Biochemist: The target is endonuclease III from Halanaerobium, possibly just one domain of it: MKVYPNGGVYILKIKLEKAKSIEIGALGQNDFAAGYYFYAGTAQRNLEARIKRHYSSEKKLHWHIDYLLTQAELESDFVFELPSEGECFLAQTLKDNGGSMPIAGFGASDCSCSSHLIYFSLSRGKTVVEELLNNKDLAAEFDSF
The starting binder is an antibody Fv, heavy and light, with each chain numbered straight through from its first residue: VH: EVQLVESGGGLVQPKGSLKLSCAASGFTFSDYSMNWVRQAPGKGLEWVARIRSKQLFYVTYYADSVKDRFTISRDDSQSMLYLQMNNLKTEDTAMYYCVRDSFDYWGQGTSVTVSS VL: DIQMTQSPASLSASVGETVTITCRASGNVYRPKAWFQQKQGKSPQLLVYNLYFLDDGVPSRFSGSGSGTQYSLKINSLQPEDFGSYYCQHKYENIITFGGGTKLEIK

Predicted complex (target, then binder):
């Protein structure tokens, strides 16, 4: 059974097997390539409930991520004991390490980041987070749980 | 090659103030969160304060024992870490260490004695 | 409000023996775990980070282990240079906590 801290920042690892066009709430219809999508989010309290909601198939669609998760597989999650500011830090770190941000404004309404959804190919996305956590200096800044 | 050198310790009376400094070299200072850890004579380690890196917007955290009396700060342009200590108490007497996250590099410490 | 209990508080052992030092957190949560050695008159030094990994230059006779709320540092085949104080550390909700320490004496 996975144990969660009461609050922090998380990365959802999402797999899309086939390219799809998906309606993302107010962002409208967007084309998604097959690959891995990493979503950076935060819950500074009740984090476990937030993560469980993302895994649930029976929820009211509210956030951009909710629309994507109706069409793609939430494969796993990574949790970090970071303040809310860590959300953008993790998103940018993934971008700086080969990711792209295909949907401007995704999940980023309250920050200066361009997007909190980061894309990798199926091959690269399979291991990218684990590889970043092998870097002692980055792992220290992430405060991984 | 990583070096952390503390200074500013000394003898101070209760309710007095003191500012500690730590000069950092051998790494990109702005990329690292930094800590102060103290050790009273003959006692164990006590974490005091943490200031996050530039990419985490310099967010600060304090041990309850020093909250509202101590202020951690940094100057990335000079690669300096600071600890402003106000309203000092005898229980603040300790060796104060400058420590880089992930706690892999520690300075040699600067001694603070709070006594009448 | 996580409390750390480190045991034993002191330990006396002979060169060549194997010893184990234990830390227990008051809650059942997983956290980054580390161990530090401090020789008399010197700054602490990192031994183990992320529960299992030895820092650079740490001899392989040191090992970390544990699960849940309890974790341990094991020192195989004690050497004279291993005497000193040992501290566990963990982080919870951005608060860093050290154990009370173990003084290891070798004769």
């Amino acid at each position: 059974m996975k144990v969660y801290p009461n609050g922090g920042v998380y990365i959802l690892k999402i797999k899309l097997e086939k390219a799809k066009s998906i309606e993302i709430g107010a962002l409208g219809q967007n084309d998604f390539a097959a690959g891995y999508y990493f979503y950076a989010g935060t819950a500074q309290r009740n984090l476990e409930a937030r993560i469980k909601r993302h895994y649930s198939s029976e929820k009211k669609l509210h956030w951009h991520i909710d629309y994507l998760l109706t069409q793609a597989e939430l494969e796993s999650d990574f949790v970090f004991e970071l303040p809310s500011e860590g959300e953008c830090f993790l998103a940018q770190t993934l971008k700086d390490n080969g990711g792209s941000m295909p949907i401007a404004g995704f999940g980023a309404s309250d920050c200066s980041c361009s997007s909190h959804l980061i894309y990798f190919s199926l091959s690269r996305g399979k291991t990218v987070v684990e590889e970043l956590l092998n870097n002692k200096d980055l792992a220290a800044e992430f405060d991984s749980f | 090659e990583v070096q952390l050198v503390e200074s500013g310790g000394g003898l101070v009376q209760p309710k007095g103030s003191l500012k500690l400094s730590c000069a950092a070299s051998g790494f990109t200072f702005s990329d690292y969160s930094m800590n102060w850890v103290r050790q009273a004579p003959g006692k164990g380690l006590e974490w005091v304060a943490r200031i996050r890196s530039k990419q985490l917007f310099y967010v600060t955290y304090y041990a309850d024992s020093v909250k509202d009396r101590f202020t951690i700060s940094r100057d990335d342009s000079q690669s300096m870490l600071y600890l402003q200590m106000n309203n000092l108490k005898t229980e603040d007497t300790a060796m104060y260490y400058c420590v880089r996250d992930s706690f892999d590099y520690w300075g040699q410490g600067t001694s603070v004695t709070v006594s009448s | 409000d996580i409390q750390m209990t480190q045991s034993p508080a002191s330990l006396s052992a002979s060169v060549g023996e194997t010893v184990t030092i234990t830390c227990r957190a008051s809650g059942n949560v997983y956290r980054p775990k580390a161990w530090f050695q401090q020789k008399q008159g010197k700054s602490p030094q990192l031994l183990v980070y992320n529960l299992y990994f030895l820092d650079d230059g740490v001899p392989s006779r040191f090992s970390g282990s544990g699960s849940g709320t309890q974790y341990s540092l094991k020192i195989n085949s004690l050497q004279p240079e291993d005497f000193g104080s040992y501290y566990c550390q963990h982080k919870y909700e951005n608060i860093i906590t050290f154990g009370g320490g173990t003084k290891l004496e070798i004769k």
No lab measurement stands behind what follows: the structures are computed, and each effect is called from a structure prediction model's score for the interface. Trial 1 changes the middle of heavy CDR-H2, replacing a leucine with glycine. What's the verdict on L56G?

Structural biologist: Unfavourable, with much weaker predicted binding. In the starting design, heavy Leu56 sits against target Leu82 and Phe89, a greasy side chain on a greasy patch. Glycine has no side chain to put there, and the model no longer settles on a confident placement for the binder. The likely reason is the lost hydrophobic contact. The starting design stays the running best.

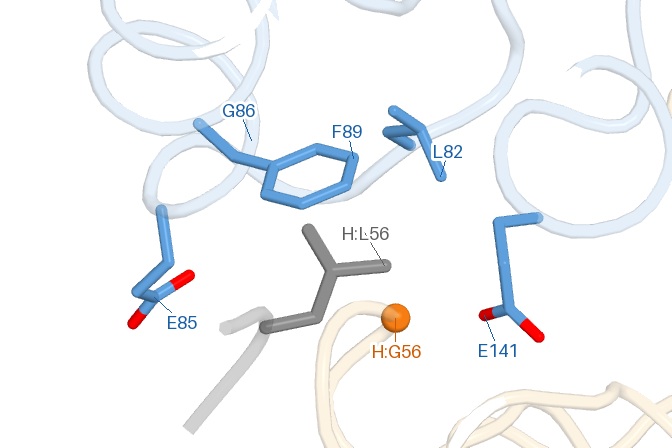
Heavy L56G, with the old leucine in gray, the new glycine in orange and target residues Leu82, Glu85, Gly86, Phe89 and Glu141 in blue. Each close-up shows one of several predicted models, with close polar atoms joined by dashes; the text follows the consensus of the predictions, so the two can differ.

Biochemist: Trial 2 moves to light CDR-L1, where a proline becomes histidine. Can P32H be regarded as beneficial for engagement of the target?

Structural biologist: No, it is predicted to be inconsequential. Light Pro32 makes only slight contact with target Ser144. His32 appears to do more: its side chain hydrogen-bonds to the backbone of target Asp143 and Ser144 and rests against both. Yet the prediction doesn't move, and the contacts don't explain why. The starting design remains the running best.

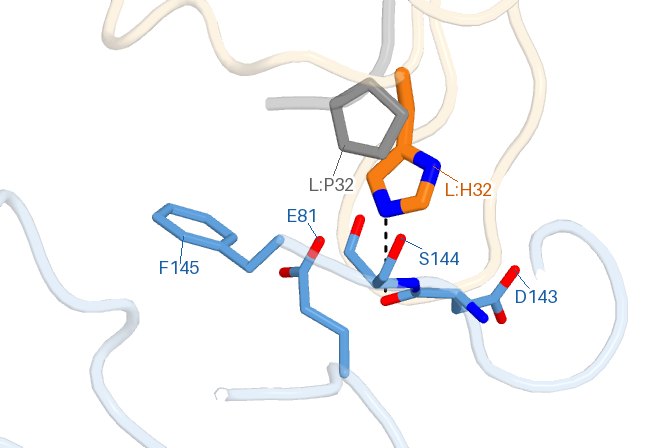
Light P32H beside target residues Glu81, Asp143, Ser144 and Phe145.

Biochemist: Trial 3 is in light CDR-L2, an aspartate lengthened to glutamate. Would D55E likely compromise the hold of the binder on the target?

Structural biologist: Unlikely; the predicted hold stays about the same. Light Asp55 forms a salt bridge with target Lys136, and Glu55 forms it too. Both side chains are negatively charged and differ only in length, so the attraction to the lysine probably survives intact. The running best doesn't change.

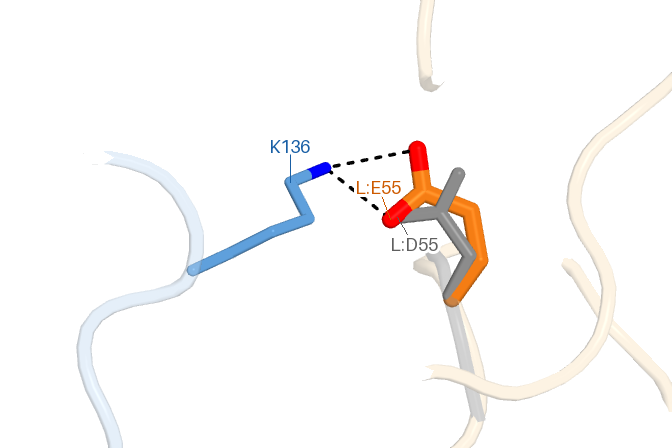
Light D55E at target Lys136, with the old binder laid onto the new pose.

Biochemist: Trial 4 returns to light CDR-L1 and reverses a charge, arginine to glutamate. Label the R31E variant as gain, loss, or neutral with respect to binding.

Structural biologist: Neutral, as modelled. Light Arg31 only grazes target Glu81 and Phe145, and Glu31 only grazes Ser144. Neither side chain has a firm partner, which probably explains why even a reversed charge costs so little. The starting design is still the running best.

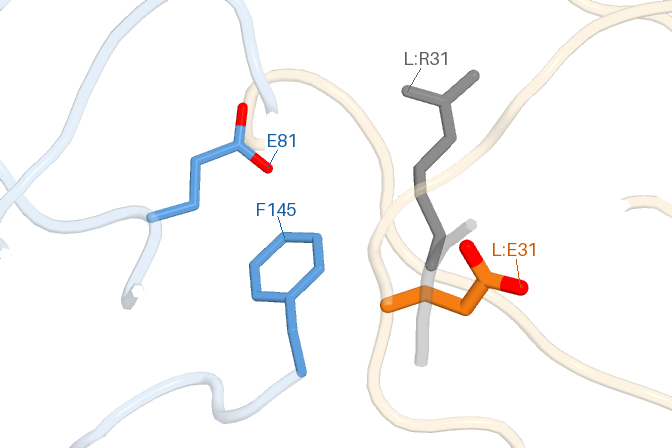
Light R31E near target residues Glu81 and Phe145.

Biochemist: Trial 5 makes two mutations at once: a serine to isoleucine in heavy CDR-H3, and a valine to tryptophan in light CDR-L1. Would the S102I + V29W variant bind the target weaker than the running best, or stronger?

Structural biologist: Weaker, most likely, and by a large margin in the prediction. Heavy Ser102 lightly touches target Lys136 and Ala140, while light Val29 has no steady contact with the target. With both replaced by bulkier residues, the model finds no confident placement. Added bulk may be the trouble, but this trial can't say which mutation is responsible. The running best is unchanged.

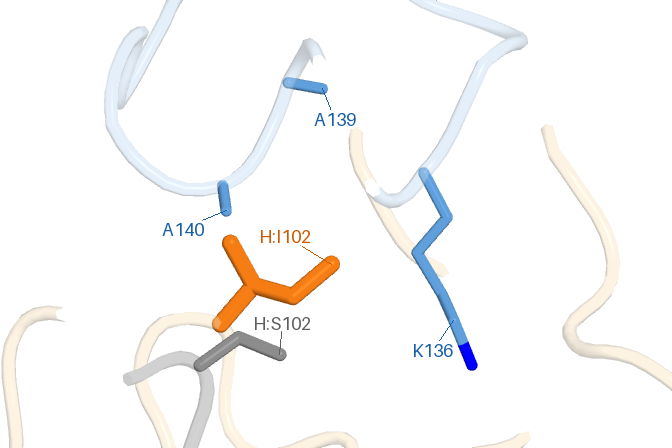
Heavy S102I, from the double mutant, near target residues Lys136, Ala139 and Ala140.

Biochemist: Trial 6 tries the shorter acid at light position 31, in CDR-L1. How does the R31D variant stack up against the running best on binding?

Structural biologist: Roughly level, by prediction. Asp31 rests against target Phe145 but also brings a negative charge close to target Glu81. That like-charge pairing should be mildly unfavourable, and the new packing may offset it. As with glutamate, the position tolerates an acid. The starting design stays in place.

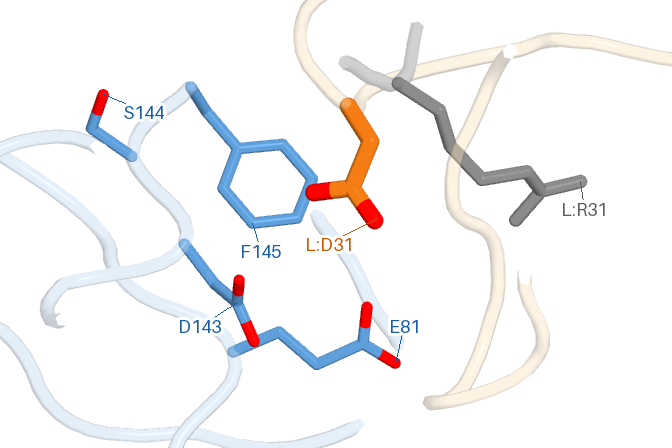
Light R31D near target residues Glu81, Asp143, Ser144 and Phe145.

Biochemist: Trial 7 goes next door in light CDR-L1, swapping a large aromatic tyrosine for a small serine. What's the verdict on Y30S?

Structural biologist: Favourable: predicted binding improves. Light Tyr30 lies against target Phe145, and Ser30, though much smaller, still touches it. The listed contact is the same before and after, so it doesn't account for the gain; it suggests only that the large ring isn't needed here. Y30S is carried forward, and this variant becomes the running best.

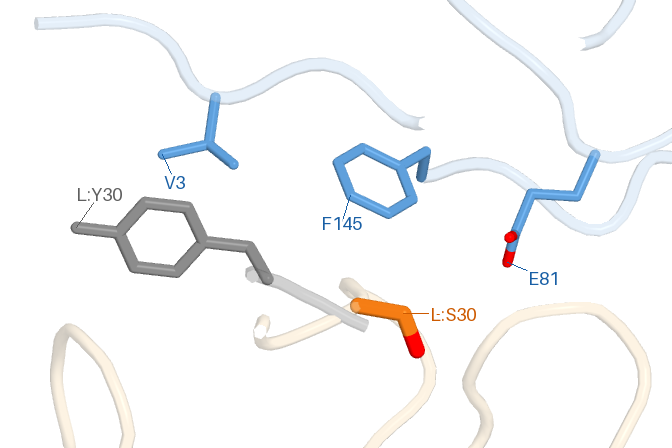
Light Y30S near target residues Val3, Glu81 and Phe145.

Biochemist: Trial 8 builds on that, with light Arg31 in CDR-L1 becoming lysine. Can R31K be regarded as beneficial for engagement of the target?

Structural biologist: No, it is predicted to be inconsequential. In the running best, light Arg31 packs against target Phe145, and Lys31 does the same. Both are long and positively charged, so a similar result is reasonable. The Y30S variant remains the running best.

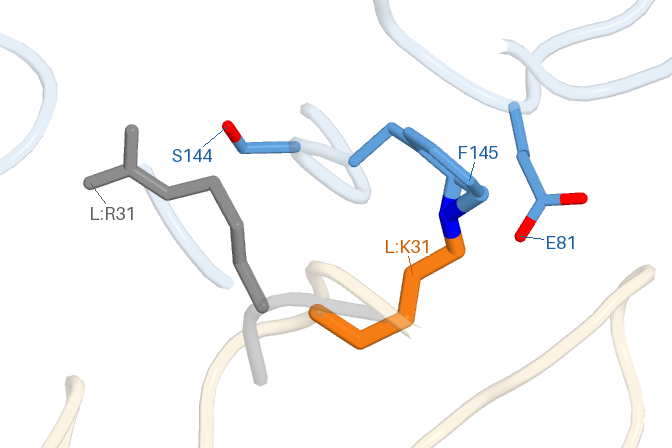
Light R31K near target residues Glu81, Ser144 and Phe145.

Biochemist: Trial 9 pairs two heavy mutations: tyrosine to histidine in CDR-H1, and serine to proline in CDR-H3. Would Y32H + S102P likely compromise the hold of the binder on the target?

Structural biologist: Yes, likely compromising it, according to the prediction. Heavy Tyr32 both packs on target Asp137 and hydrogen-bonds to it; His32 keeps the packing but not the hydrogen bond. Heavy Pro102 still packs on target Lys136 and adds Ala140. The lost hydrogen bond may matter, or proline's rigidity may, and the pair doesn't separate them. The running best stands.

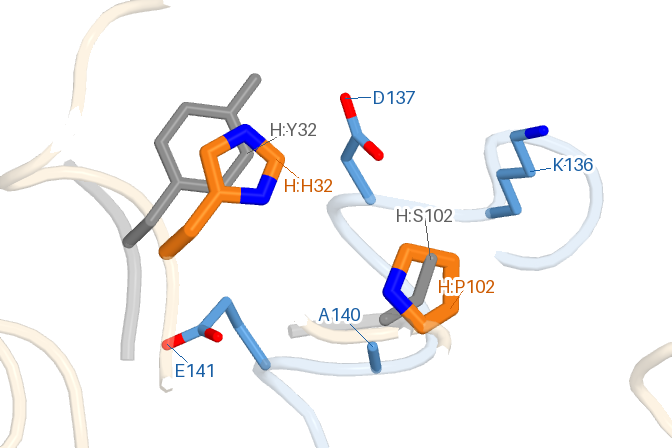
Heavy Y32H and S102P near target residues Lys136, Asp137, Ala140 and Glu141.

Biochemist: Trial 10 also has two parts: heavy Leu56 in CDR-H2 becomes threonine, and light Tyr49, a framework residue, becomes isoleucine. Label the L56T + Y49I variant as gain, loss, or neutral with respect to binding.

Structural biologist: Loss, and a large one in the prediction. Heavy Leu56 packs on target Leu82 and Phe89, and light Tyr49 packs on target Lys136. With both changed, no confident placement emerges. Threonine is smaller and more polar than leucine, so a weakened greasy contact is plausible, in keeping with L56G. The share due to Y49I is unknown. The Y30S variant is still the running best.

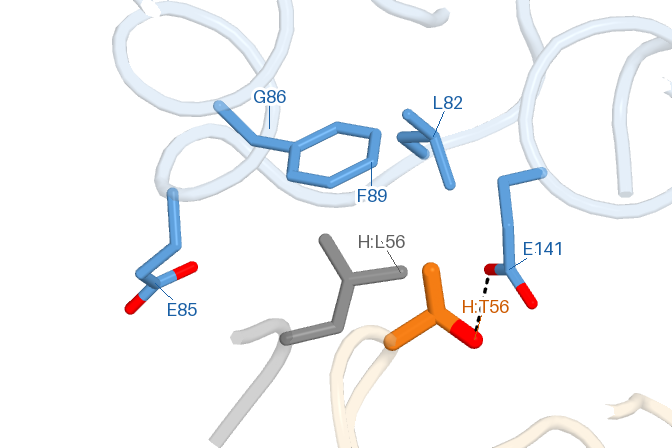
Heavy L56T, from the double mutant, near target residues Leu82, Glu85, Gly86, Phe89 and Glu141.

Biochemist: Trial 11 takes the CDR-H3 serine-to-isoleucine change by itself. Would the S102I variant bind the target weaker than the running best, or stronger?

Structural biologist: Weaker, most likely, and again by a large predicted margin. Heavy Ile102 keeps the contact with target Lys136 and gains one with Ala140. Elsewhere, though, heavy Tyr32 loses its contacts with target Asp137, and heavy Arg50 loses a hydrogen bond to the backbone of Ala140. The bulkier side chain probably disturbs how its neighbours sit. It also shows that S102I alone is enough for a large predicted loss, without V29W. The running best is kept.

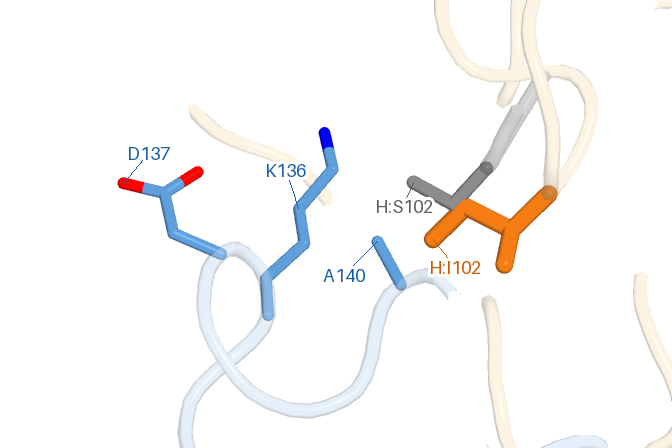
Heavy S102I near target residues Lys136, Asp137 and Ala140.

Biochemist: Trial 12 combines tyrosine to histidine in heavy CDR-H1 with phenylalanine to alanine in CDR-H2. How does the Y32H + F57A variant stack up against the running best on binding?

Structural biologist: Ahead of it, by prediction. Heavy His32 still packs on target Asp137 without the hydrogen bond, and Ala57 still touches target Glu85 as Phe57 did. Nearby, heavy Val59 now packs on target Pro83, and heavy Arg100 forms a salt bridge with Asp137. Trimming the large ring at 57 may let the loop sit closer, but the credit belongs to the pair. Losing the Tyr32 hydrogen bond is evidently tolerable in this setting. Both mutations are carried forward with Y30S as the new running best.

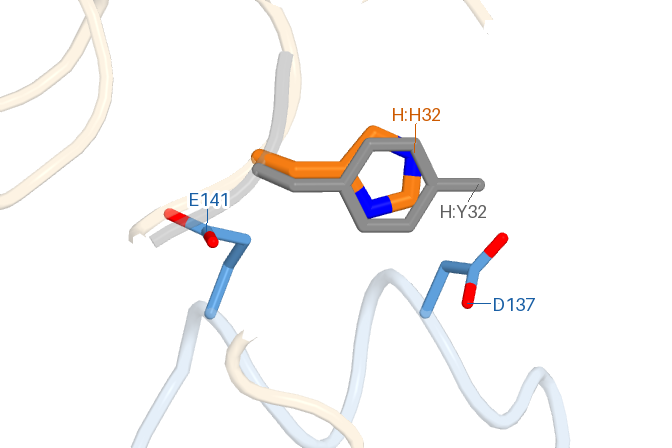
Heavy Y32H, from the double mutant, near target residues Asp137 and Glu141.

Biochemist: Trial 13 puts a proline in heavy CDR-H2 in place of glutamine. What's the verdict on Q55P?

Structural biologist: Neutral. Predicted binding is unchanged. Heavy Gln55 packs on target Phe89, and so does Pro55. Small contacts appear elsewhere, from heavy Ser102 to target Lys136 and from light Pro32 to Ser144, without shifting the result. Contact with the phenylalanine probably doesn't depend on glutamine's polar end. The running best stays as it was.

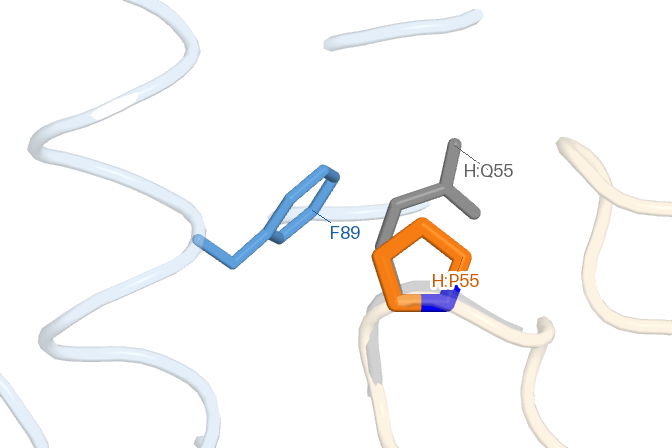
Heavy Q55P at target Phe89.

Biochemist: Trial 14 revisits lysine at light position 31 in CDR-L1, now with His32 and Ala57 in the heavy chain. Can R31K be regarded as beneficial for engagement of the target?

Structural biologist: Yes, it is predicted to be beneficial. Both Arg31 and Lys31 pack on target Phe145 and hydrogen-bond, backbone to backbone, with target Ser144. The contacts are the same, so they don't explain the gain, nor why the same swap was neutral in trial 8. The positive charge is kept, and the benefit appears only in this background. R31K joins the running best.

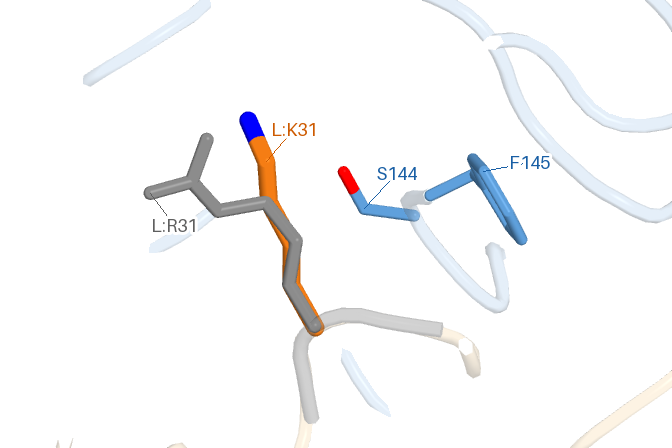
Light R31K near target residues Ser144 and Phe145.

Biochemist: Trial 15 changes two charged heavy residues: arginine to lysine in CDR-H2, and aspartate to serine in CDR-H3. Would R50K + D104S likely compromise the hold of the binder on the target?

Structural biologist: Yes, likely compromising it, and severely in the prediction. Heavy Lys50 keeps the salt bridge with target Asp143. Heavy Asp104, however, has a salt bridge with target Lys136, and Ser104 merely grazes that lysine. Losing this charge pairing is the likelier cause, though the two mutations weren't separated. The running best is unchanged.

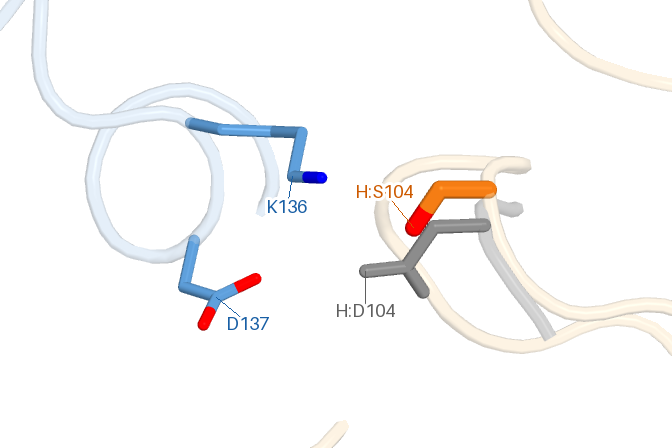
Heavy D104S, from the double mutant, near target residues Lys136 and Asp137.

Biochemist: Which design finishes as the overall best?

Structural biologist: The trial 14 variant, with heavy Y32H + F57A and light Y30S + R31K. It is predicted to bind far better than the starting design: VH: EVQLVESGGGLVQPKGSLKLSCAASGFTFSDHSMNWVRQAPGKGLEWVARIRSKQLAYVTYYADSVKDRFTISRDDSQSMLYLQMNNLKTEDTAMYYCVRDSFDYWGQGTSVTVSS VL: DIQMTQSPASLSASVGETVTITCRASGNVSKPKAWFQQKQGKSPQLLVYNLYFLDDGVPSRFSGSGSGTQYSLKINSLQPEDFGSYYCQHKYENIITFGGGTKLEIK

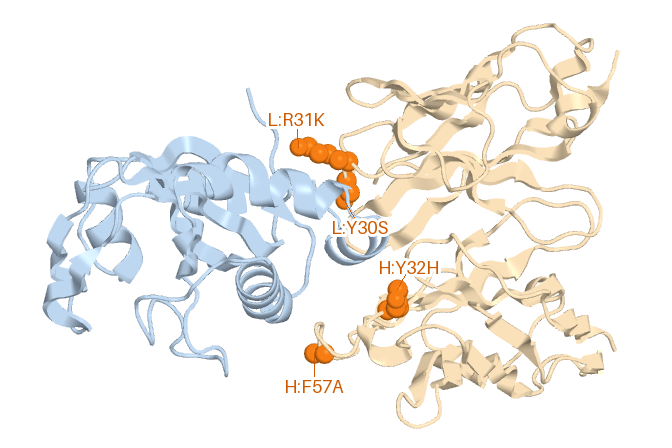
The whole final complex, with the target in pale blue, the binder in pale orange and the side chains that differ from the start as orange spheres.

Biochemist: So what does this target want from a binder?

Structural biologist: The predictions favor a greasy side chain at heavy 56, facing target Leu82 and Phe89. Glycine there fails badly by itself; threonine fails too, but alongside Y49I. Heavy 102 should stay small: isoleucine alone is very costly, and proline is suspect, though tested only with Y32H.

Charge matters as well. Target Lys136 calls for acids, supplied by heavy Asp104 and light Asp55; glutamate serves equally well at 55. The target's own acids, Glu141 and Asp143, suit positive or hydrogen-bonding side chains such as heavy Arg50, Arg52, Ser33 and Ser53. Those four rest on modelled contacts: only Arg50 was changed, and only in a pair.

Some places reward less bulk. Serine beats tyrosine at light 30, and in the final model it hydrogen-bonds to target Glu81. Histidine at heavy 32 with alanine at heavy 57 helps as a pair. Light 31 is forgiving, with lysine favored only in the later background. Light 32 and heavy 55 accept the swaps tried. The changes to avoid are stripping the greasy contact at heavy 56, adding bulk at heavy 102 and, with less certainty, removing the acid at heavy 104.